The target is fungal cofilin.

Target sequence: MSRSGVGISDEALTAYNDLKLGNKYKFVIFTLNDQKTSIIVDQTSADTDYENFLEALPENECRYAVYDFEYEIGHGEGKRNKIVFYAWSPDTAPVRSKMVFASSKDALRRSLNGVSTDIQGTDFSEVAFESVLEKVSRSAGSH

Starting minibinder sequence: SDEEEEKAETARQMERAAYLLREKSPKLRKSKNPEVREDFETAVEVYAKAERTLPLDTRREVVRLILEWLRQQ

Computed backbone of the complex, before any changes:
């Protein structure tokens, strides 16, 4: 890495904006290229089933992700959508991957305008729907 | 203050990581295991980045990972 941060591919930024502005994707998963110099798209999906998002996260590899998280506010008060950012770093991932993903997170996160909630996940319980719902609800309630 | 203590602790951990990386460098660079060699080179690169540019919270996370790996070597 010859610069102060890892680069973000045009495809990654386009995929994020398609989720944020285009309503094209429900989630985008990012990874690093083989050289660890650029953040690239691993997977995109319009599938609204949160469990399918969790199944797309590898048990033993690092990823970043964004999810267009929909939830209900109060009893009958309608629905809200918030963009959630995930840093997925499971304990079983290779240590060099954990090091590189930890050091590259800020470069990606700063490129993603409109994220309301950040999640650090080391196991599936931390990224489960109910866990994320609680954090999104606390953030949204104070906003 | 708690912030000054966290900053000082992170600085101590960075110094310890630098010391261990240098001390173990002859062995780790020549390891017969290519995974160990690649892990070492990654740790050195990530350490340099953390020292130069990363904010305190990220620097602390990075140095913890480096030290954890070094304990296993």
């Amino acid at each position: 890495m010859s610069r102060s941060g890892v680069g973000i591919s045009d495809e990654a930024l386009t995929a994020y904006n398609d989720l944020k502005l285009g309503n094209k994707y429900k989630f985008v998963i990012f990874t690093l290229n083989d050289q660890k110099t650029s953040i690239i798209v691993d997977q995109t999906s319009a599938d609204t089933d949160y469990e399918n998002f969790l199944e797309a996260l590898p048990e033993n590899e690092c990823r970043y992700a964004v999810y267009d998280f929909e939830y209900e506010i109060g009893h009958g008060e309608g629905k809200r959508n918030k963009i959630v950012f995930y840093a997925w770093s499971p304990d079983t991932a290779p240590v060099r991957s954990k090091m590189v993903f930890a050091s590259s997170k800020d470069a990606l996160r700063r490129s993603l305008n409109g994220v309301s909630t950040d999640i650090q996940g080391t196991d599936f319980s931390e990224v489960a729907f109910e866990s994320v719902l609680e954090k999104v609800s606390r953030s949204a309630g104070s906003h | 203050s708690d912030e000054e203590e966290e900053k000082a602790e992170t600085a101590r951990q960075m110094e310890r990581a630098a010391y261990l990386l240098r001390e173990k460098s002859p062995k780790l660079r020549k390891s017969k295991n290519p995974e160990v060699r690649e892990d070492f080179e990654t740790a050195v690169e990530v350490y340099a980045k953390a020292e130069r540019t990363l904010p305190l919270d990220t620097r602390r996370e990075v140095v913890r990972l480096i030290l954890e790996w070094l304990r296993q070597q």

All structures and binding effects here are computed predictions, and experiments might show something different.

What happens in the first trial, when p.Val46Ile + p.Val62Asn alters the binder's second and third helices?

Result: Predicted binding is weaker. Ile46 keeps cofilin's Met99 but trades Val100 for Ser103. Val62 rested against target Ala102 and Ser103, whereas Asn62 only grazes Ala102, and the binder shifts. A polar amide may suit this close contact poorly, though neither mutation is tested alone. The starting design remains the template, the best design so far, on which each trial builds.

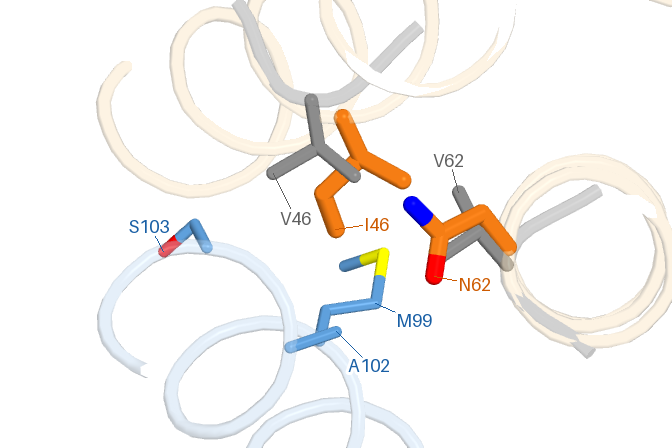
The mutations p.Val46Ile + p.Val62Asn near target Met99, Ala102 and Ser103 (blue), with old side chains (gray) overlaid on the new pose and its side chains (orange). In every panel, a dashed line is a polar contact in that particular model; the text counts only contacts that most of the models share.

How does the binder respond to the aromatic pair p.Val46Trp + p.Glu61Tyr?

Result: Predicted affinity decreases sharply. In the template, Val46 touches target Met99 and Val100, while Glu61 meets target Ala102 and forms a salt bridge with Lys105. The mutant cannot be placed reliably, so crowding and the lost charge are only possible explanations. The template stands.

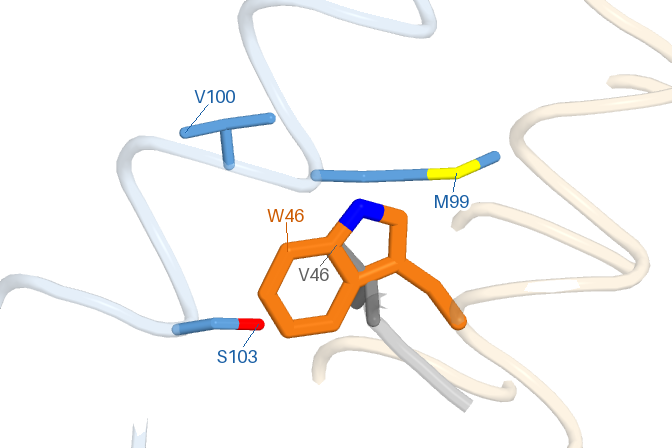
The p.Val46Trp site beside target Met99, Val100 and Ser103.

What about p.Arg60Lys + p.Trp69Phe, both in the third helix?

Result: The modelled interaction gets stronger, and this becomes the template. Neither residue at position 60 contacts cofilin steadily. Phe69 keeps tryptophan's hydrophobic contact with target Val95, but positions 69 and 66 both lose their packing against Met99. The smaller ring may fit more easily, although the contacts do not explain the gain.

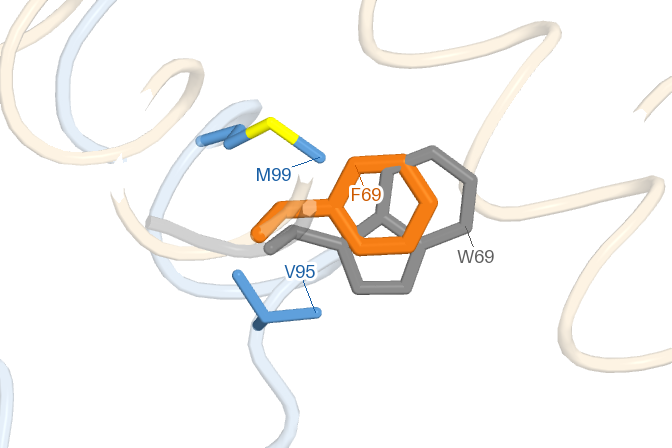
The p.Trp69Phe site with target Val95 and Met99.

Where does p.Asp39Leu + p.Leu65Tyr + p.Phe69Trp take the design?

Result: Predicted binding is much weaker, so none is kept. Leu39 replaces a salt bridge to target Arg96 with nonpolar contact on Val95, Arg96 and Met99. Tyr65 adds target Ala102, and Trp69 regains Met99, which binder Thr42 loses. All three new side chains converge on that methionine and may compete for room.

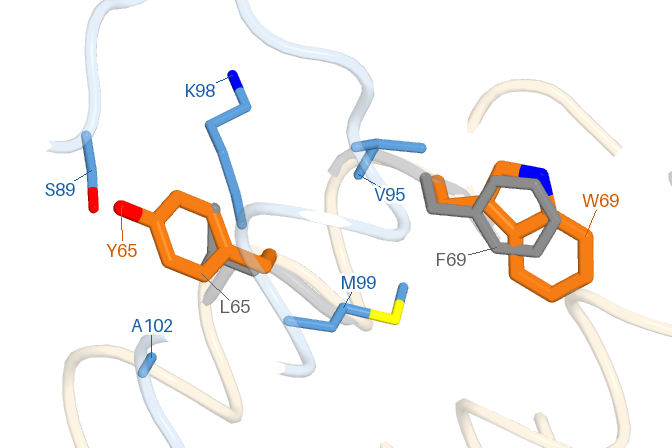
The mutations p.Leu65Tyr + p.Phe69Trp near target Val95, Lys98, Met99 and Ala102.

Does p.Tyr47His, in the second helix, make a difference?

Result: Predicted affinity increases, and His47 joins the template. Neither tyrosine nor histidine holds a steady contact with cofilin here, so the gain belongs to this mutation but has no visible explanation at the interface.

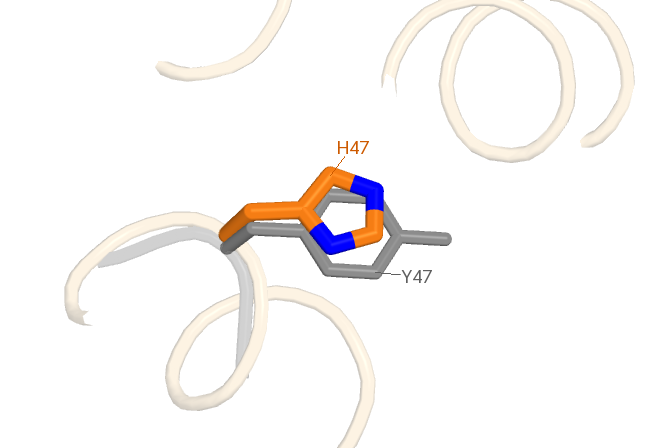
The p.Tyr47His site, with no target residue near enough to draw.

What does p.Leu65Tyr do by itself?

Result: Predicted binding is about the same, and the template keeps leucine. Tyrosine retains target Lys98 and Met99 and reaches Ala102, while binder Glu68 gains a salt bridge to Lys98. Extra contacts need not bring a benefit. This trial also suggests that the earlier triple's loss involved its other mutations.

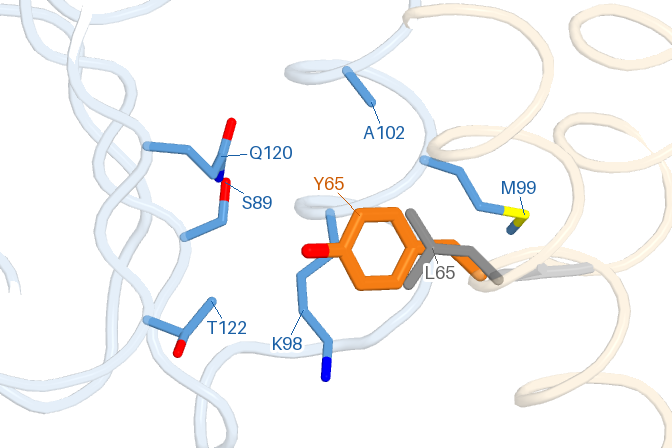
The p.Leu65Tyr site among target Lys98, Met99, Ala102 and Gln120.

How does p.Glu35Tyr + p.Leu65Trp fare?

Result: The modelled interaction gets far weaker, and both are dropped. No dependable binding arrangement emerges. Tyr35 removes a charge that paired with target Arg96, and tryptophan may be too large for leucine's place against target Lys98 and Met99, but their effects cannot be separated.

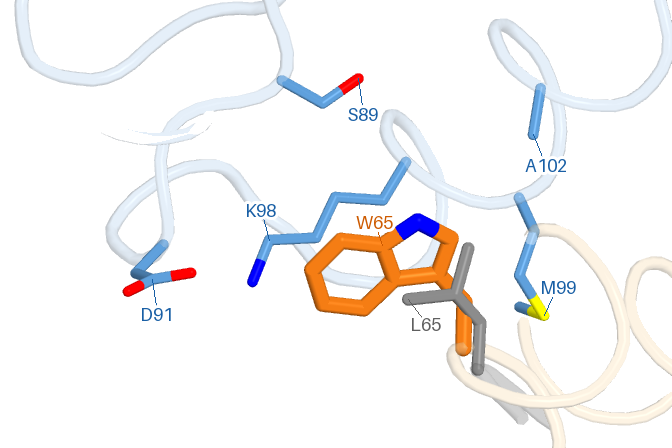
The p.Leu65Trp site near target Asp91, Lys98, Met99 and Ala102.

What follows from removing one carbon with p.Ile66Val?

Result: Predicted affinity is essentially unchanged, and the template stays. Either side chain only brushes target Met99, which may explain the tolerance. Elsewhere, binder Thr58 loses its hydrogen bond to target Asp106, and binder Glu61 leaves target Ala102, without evident cost.

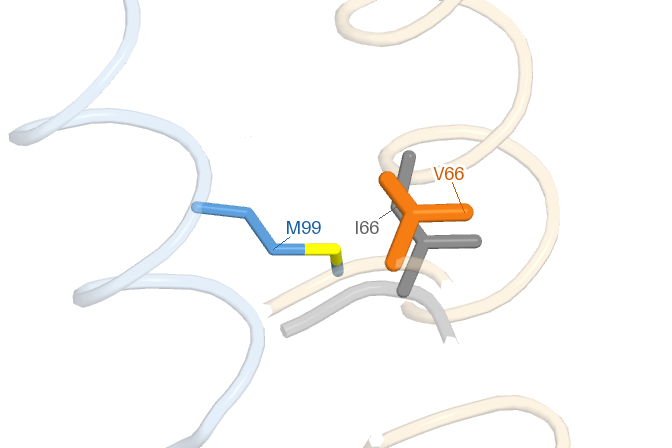
The p.Ile66Val site next to target Met99.

And if the trial is p.Val63Ala + p.Ile66Val?

Result: The modelled interaction holds about level, and neither is adopted. Position 63 has no lasting target contact before or after, and Val66 again skims cofilin's Met99. Binder Glu61 and Val62 slip off target Ala102, perhaps offset by a salt bridge from binder Glu68 to target Lys98.

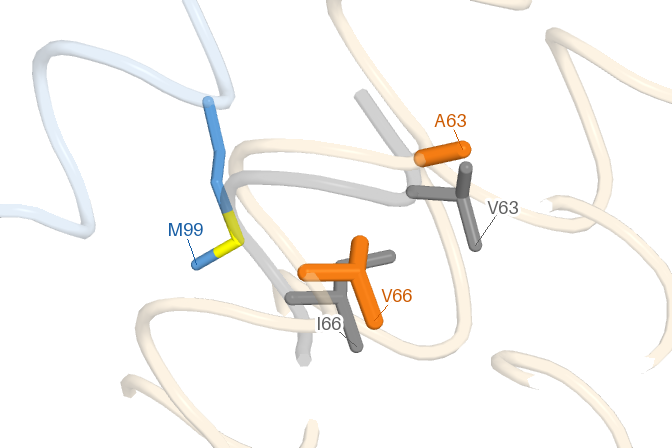
The mutations p.Val63Ala + p.Ile66Val with target Met99.

What comes of p.Leu54Val + p.Thr58Ile, in the binder's loop and the helix after it?

Result: There is little change in predicted binding, so the template is retained. The shorter Val54 no longer reaches target Ser103, and binder Lys49 loses its hydrogen bond to that residue's backbone. Ile58 lacks the hydroxyl that bonded to target Asp106 but lies against Lys105 and Asp106, possibly compensating.

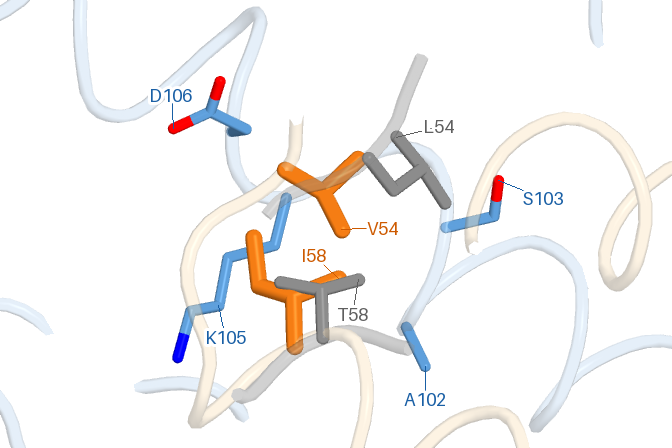
The mutations p.Leu54Val + p.Thr58Ile near target Ser103, Lys105 and Asp106.

Which way does p.Ala43Phe + p.Ile66Trp move the prediction?

Result: Predicted affinity decreases greatly, and the pair is discarded. Ala43 sat against target Met99, and Phe43 reaches Val95 as well, while Trp66 still hardly meets the methionine. Binder Thr42 loses its own Met99 contact, suggesting that the added bulk disturbs a close fit.

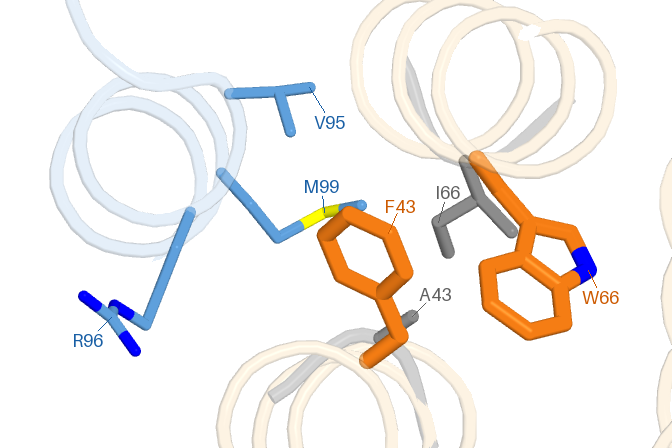
The mutations p.Ala43Phe + p.Ile66Trp beside target Val95, Arg96 and Met99.

What is the effect of p.Asp39Gln + p.Leu54Val + p.Leu65Trp?

Result: Predicted binding is far weaker, leaving the template in place. Gln39 touches target Arg96 without a salt bridge, and binder Glu35 loses its bridge too. Val54 lets go of target Ser103, while Trp65 keeps leucine's partners, Lys98 and Met99. Trp65 again accompanies a large loss, which makes it a suspect without proving it responsible.

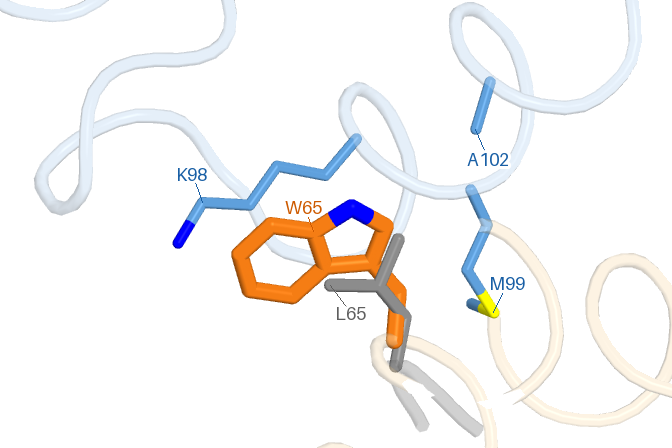
The p.Leu65Trp site with target Lys98, Met99 and Ala102.

How does the interface take p.Glu35Gln + p.Thr42Arg + p.Leu54Gln?

Result: The modelled interaction gets much weaker, and nothing carries forward. Gln35 gives up the salt bridge to target Arg96. Arg42 stays beside that arginine but exchanges target Met99 for Val100, and Gln54 swaps packing on target Ser103 for a hydrogen bond to its backbone. Repulsion between the arginines may contribute.

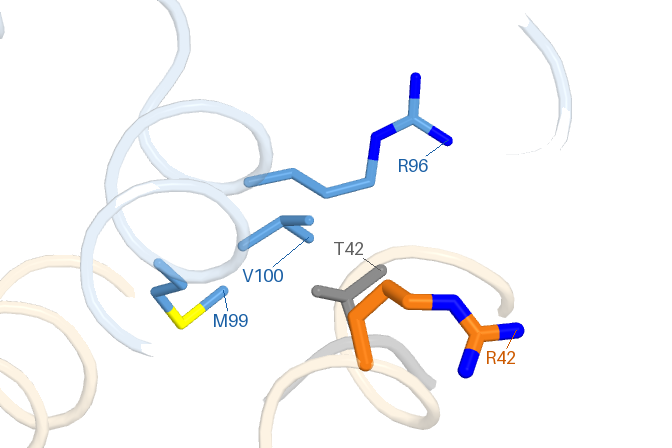
The p.Thr42Arg site near target Arg96, Met99 and Val100.

What should we expect from p.Asp39Asn + p.Thr58Ser + p.Ile66Val?

Result: Predicted affinity increases, and all three enter the template. Asn39 rests against target Arg96, and binder Thr42 gains a hydrogen bond to it, although the salt bridges from binder positions 35, 38 and 39 disappear. Ser58 loses the hydrogen bond to target Asp106, and Val66 remains at the fringe of Met99. Since p.Ile66Val was neutral alone, the other mutations or the combination probably matter, but the contacts offer no clear cause.

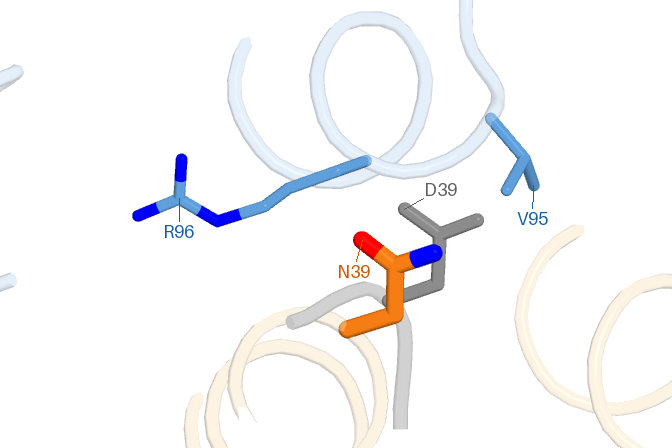
The p.Asp39Asn site beside target Val95 and Arg96.

Does p.Leu65His alter the outcome?

Result: Predicted binding stays much the same, and Leu65 remains. Histidine lies against target Lys98 and Met99 as leucine does, so this position seems to accept a moderately sized ring, even a polar one.

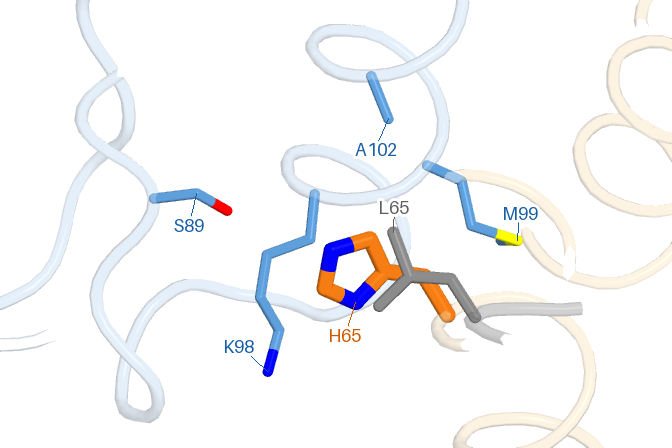
The p.Leu65His site near target Lys98, Met99 and Ala102.

What happens with p.Ala43Val + p.Val66Leu?

Result: Predicted affinity decreases steeply, and the template is unchanged. Val43 keeps alanine's contact with target Met99, and binder Leu66 and Phe69 now press on it too, while binder Thr42 loses it. As with Phe43, crowding is plausible, though position 66 changes in both trials.

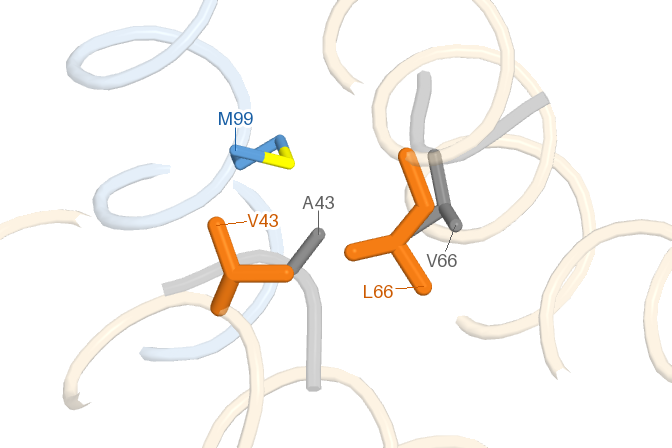
The mutations p.Ala43Val + p.Val66Leu around target Met99.

The best design overall carries p.Asp39Asn + p.Tyr47His + p.Thr58Ser + p.Arg60Lys + p.Ile66Val + p.Trp69Phe. Its interface is confidently modelled, and its predicted binding is far stronger than at the start.

Final sequence: SDEEEEKAETARQMERAAYLLREKSPKLRKSKNPEVRENFETAVEVHAKAERTLPLDSRKEVVRLVLEFLRQQ

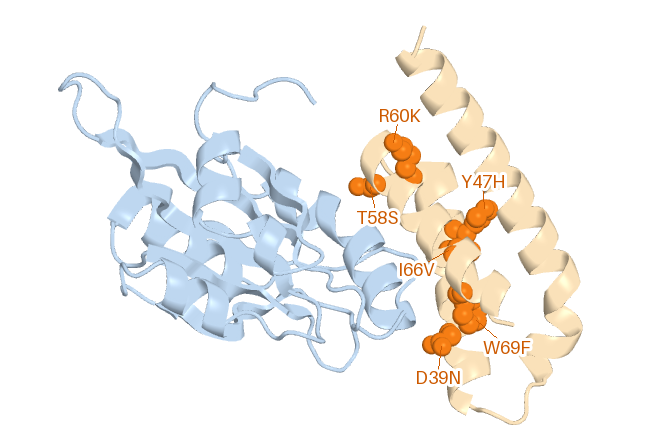
The final complex, with cofilin pale blue, the binder pale orange and side chains that differ from the start as orange spheres.

Against this target, the predictions favor modestly sized, mostly nonpolar side chains along cofilin's helix from Val95 to Asp106. Binder Thr42, Ala43, Val46 and Leu65 surround target Met99, and Phe69 covers target Val95. Binder Val46, Leu54 and Val62 meet target Ser103, whose backbone accepts a hydrogen bond from binder Lys49, while binder Glu61 bonds to target Gln120. At target Arg96, the binder's neutral, polar Asn39 and Thr42 serve without salt bridges. His47 is favored despite making no steady contact, and position 65 tolerates tyrosine or histidine.

The predictions disfavor combinations that enlarge binder positions 43 or 46, or that place tryptophan at 65, arginine at 42 or asparagine at 62, though none of these is tested alone. Above all, they appear to favor enclosing cofilin's Met99 without crowding it.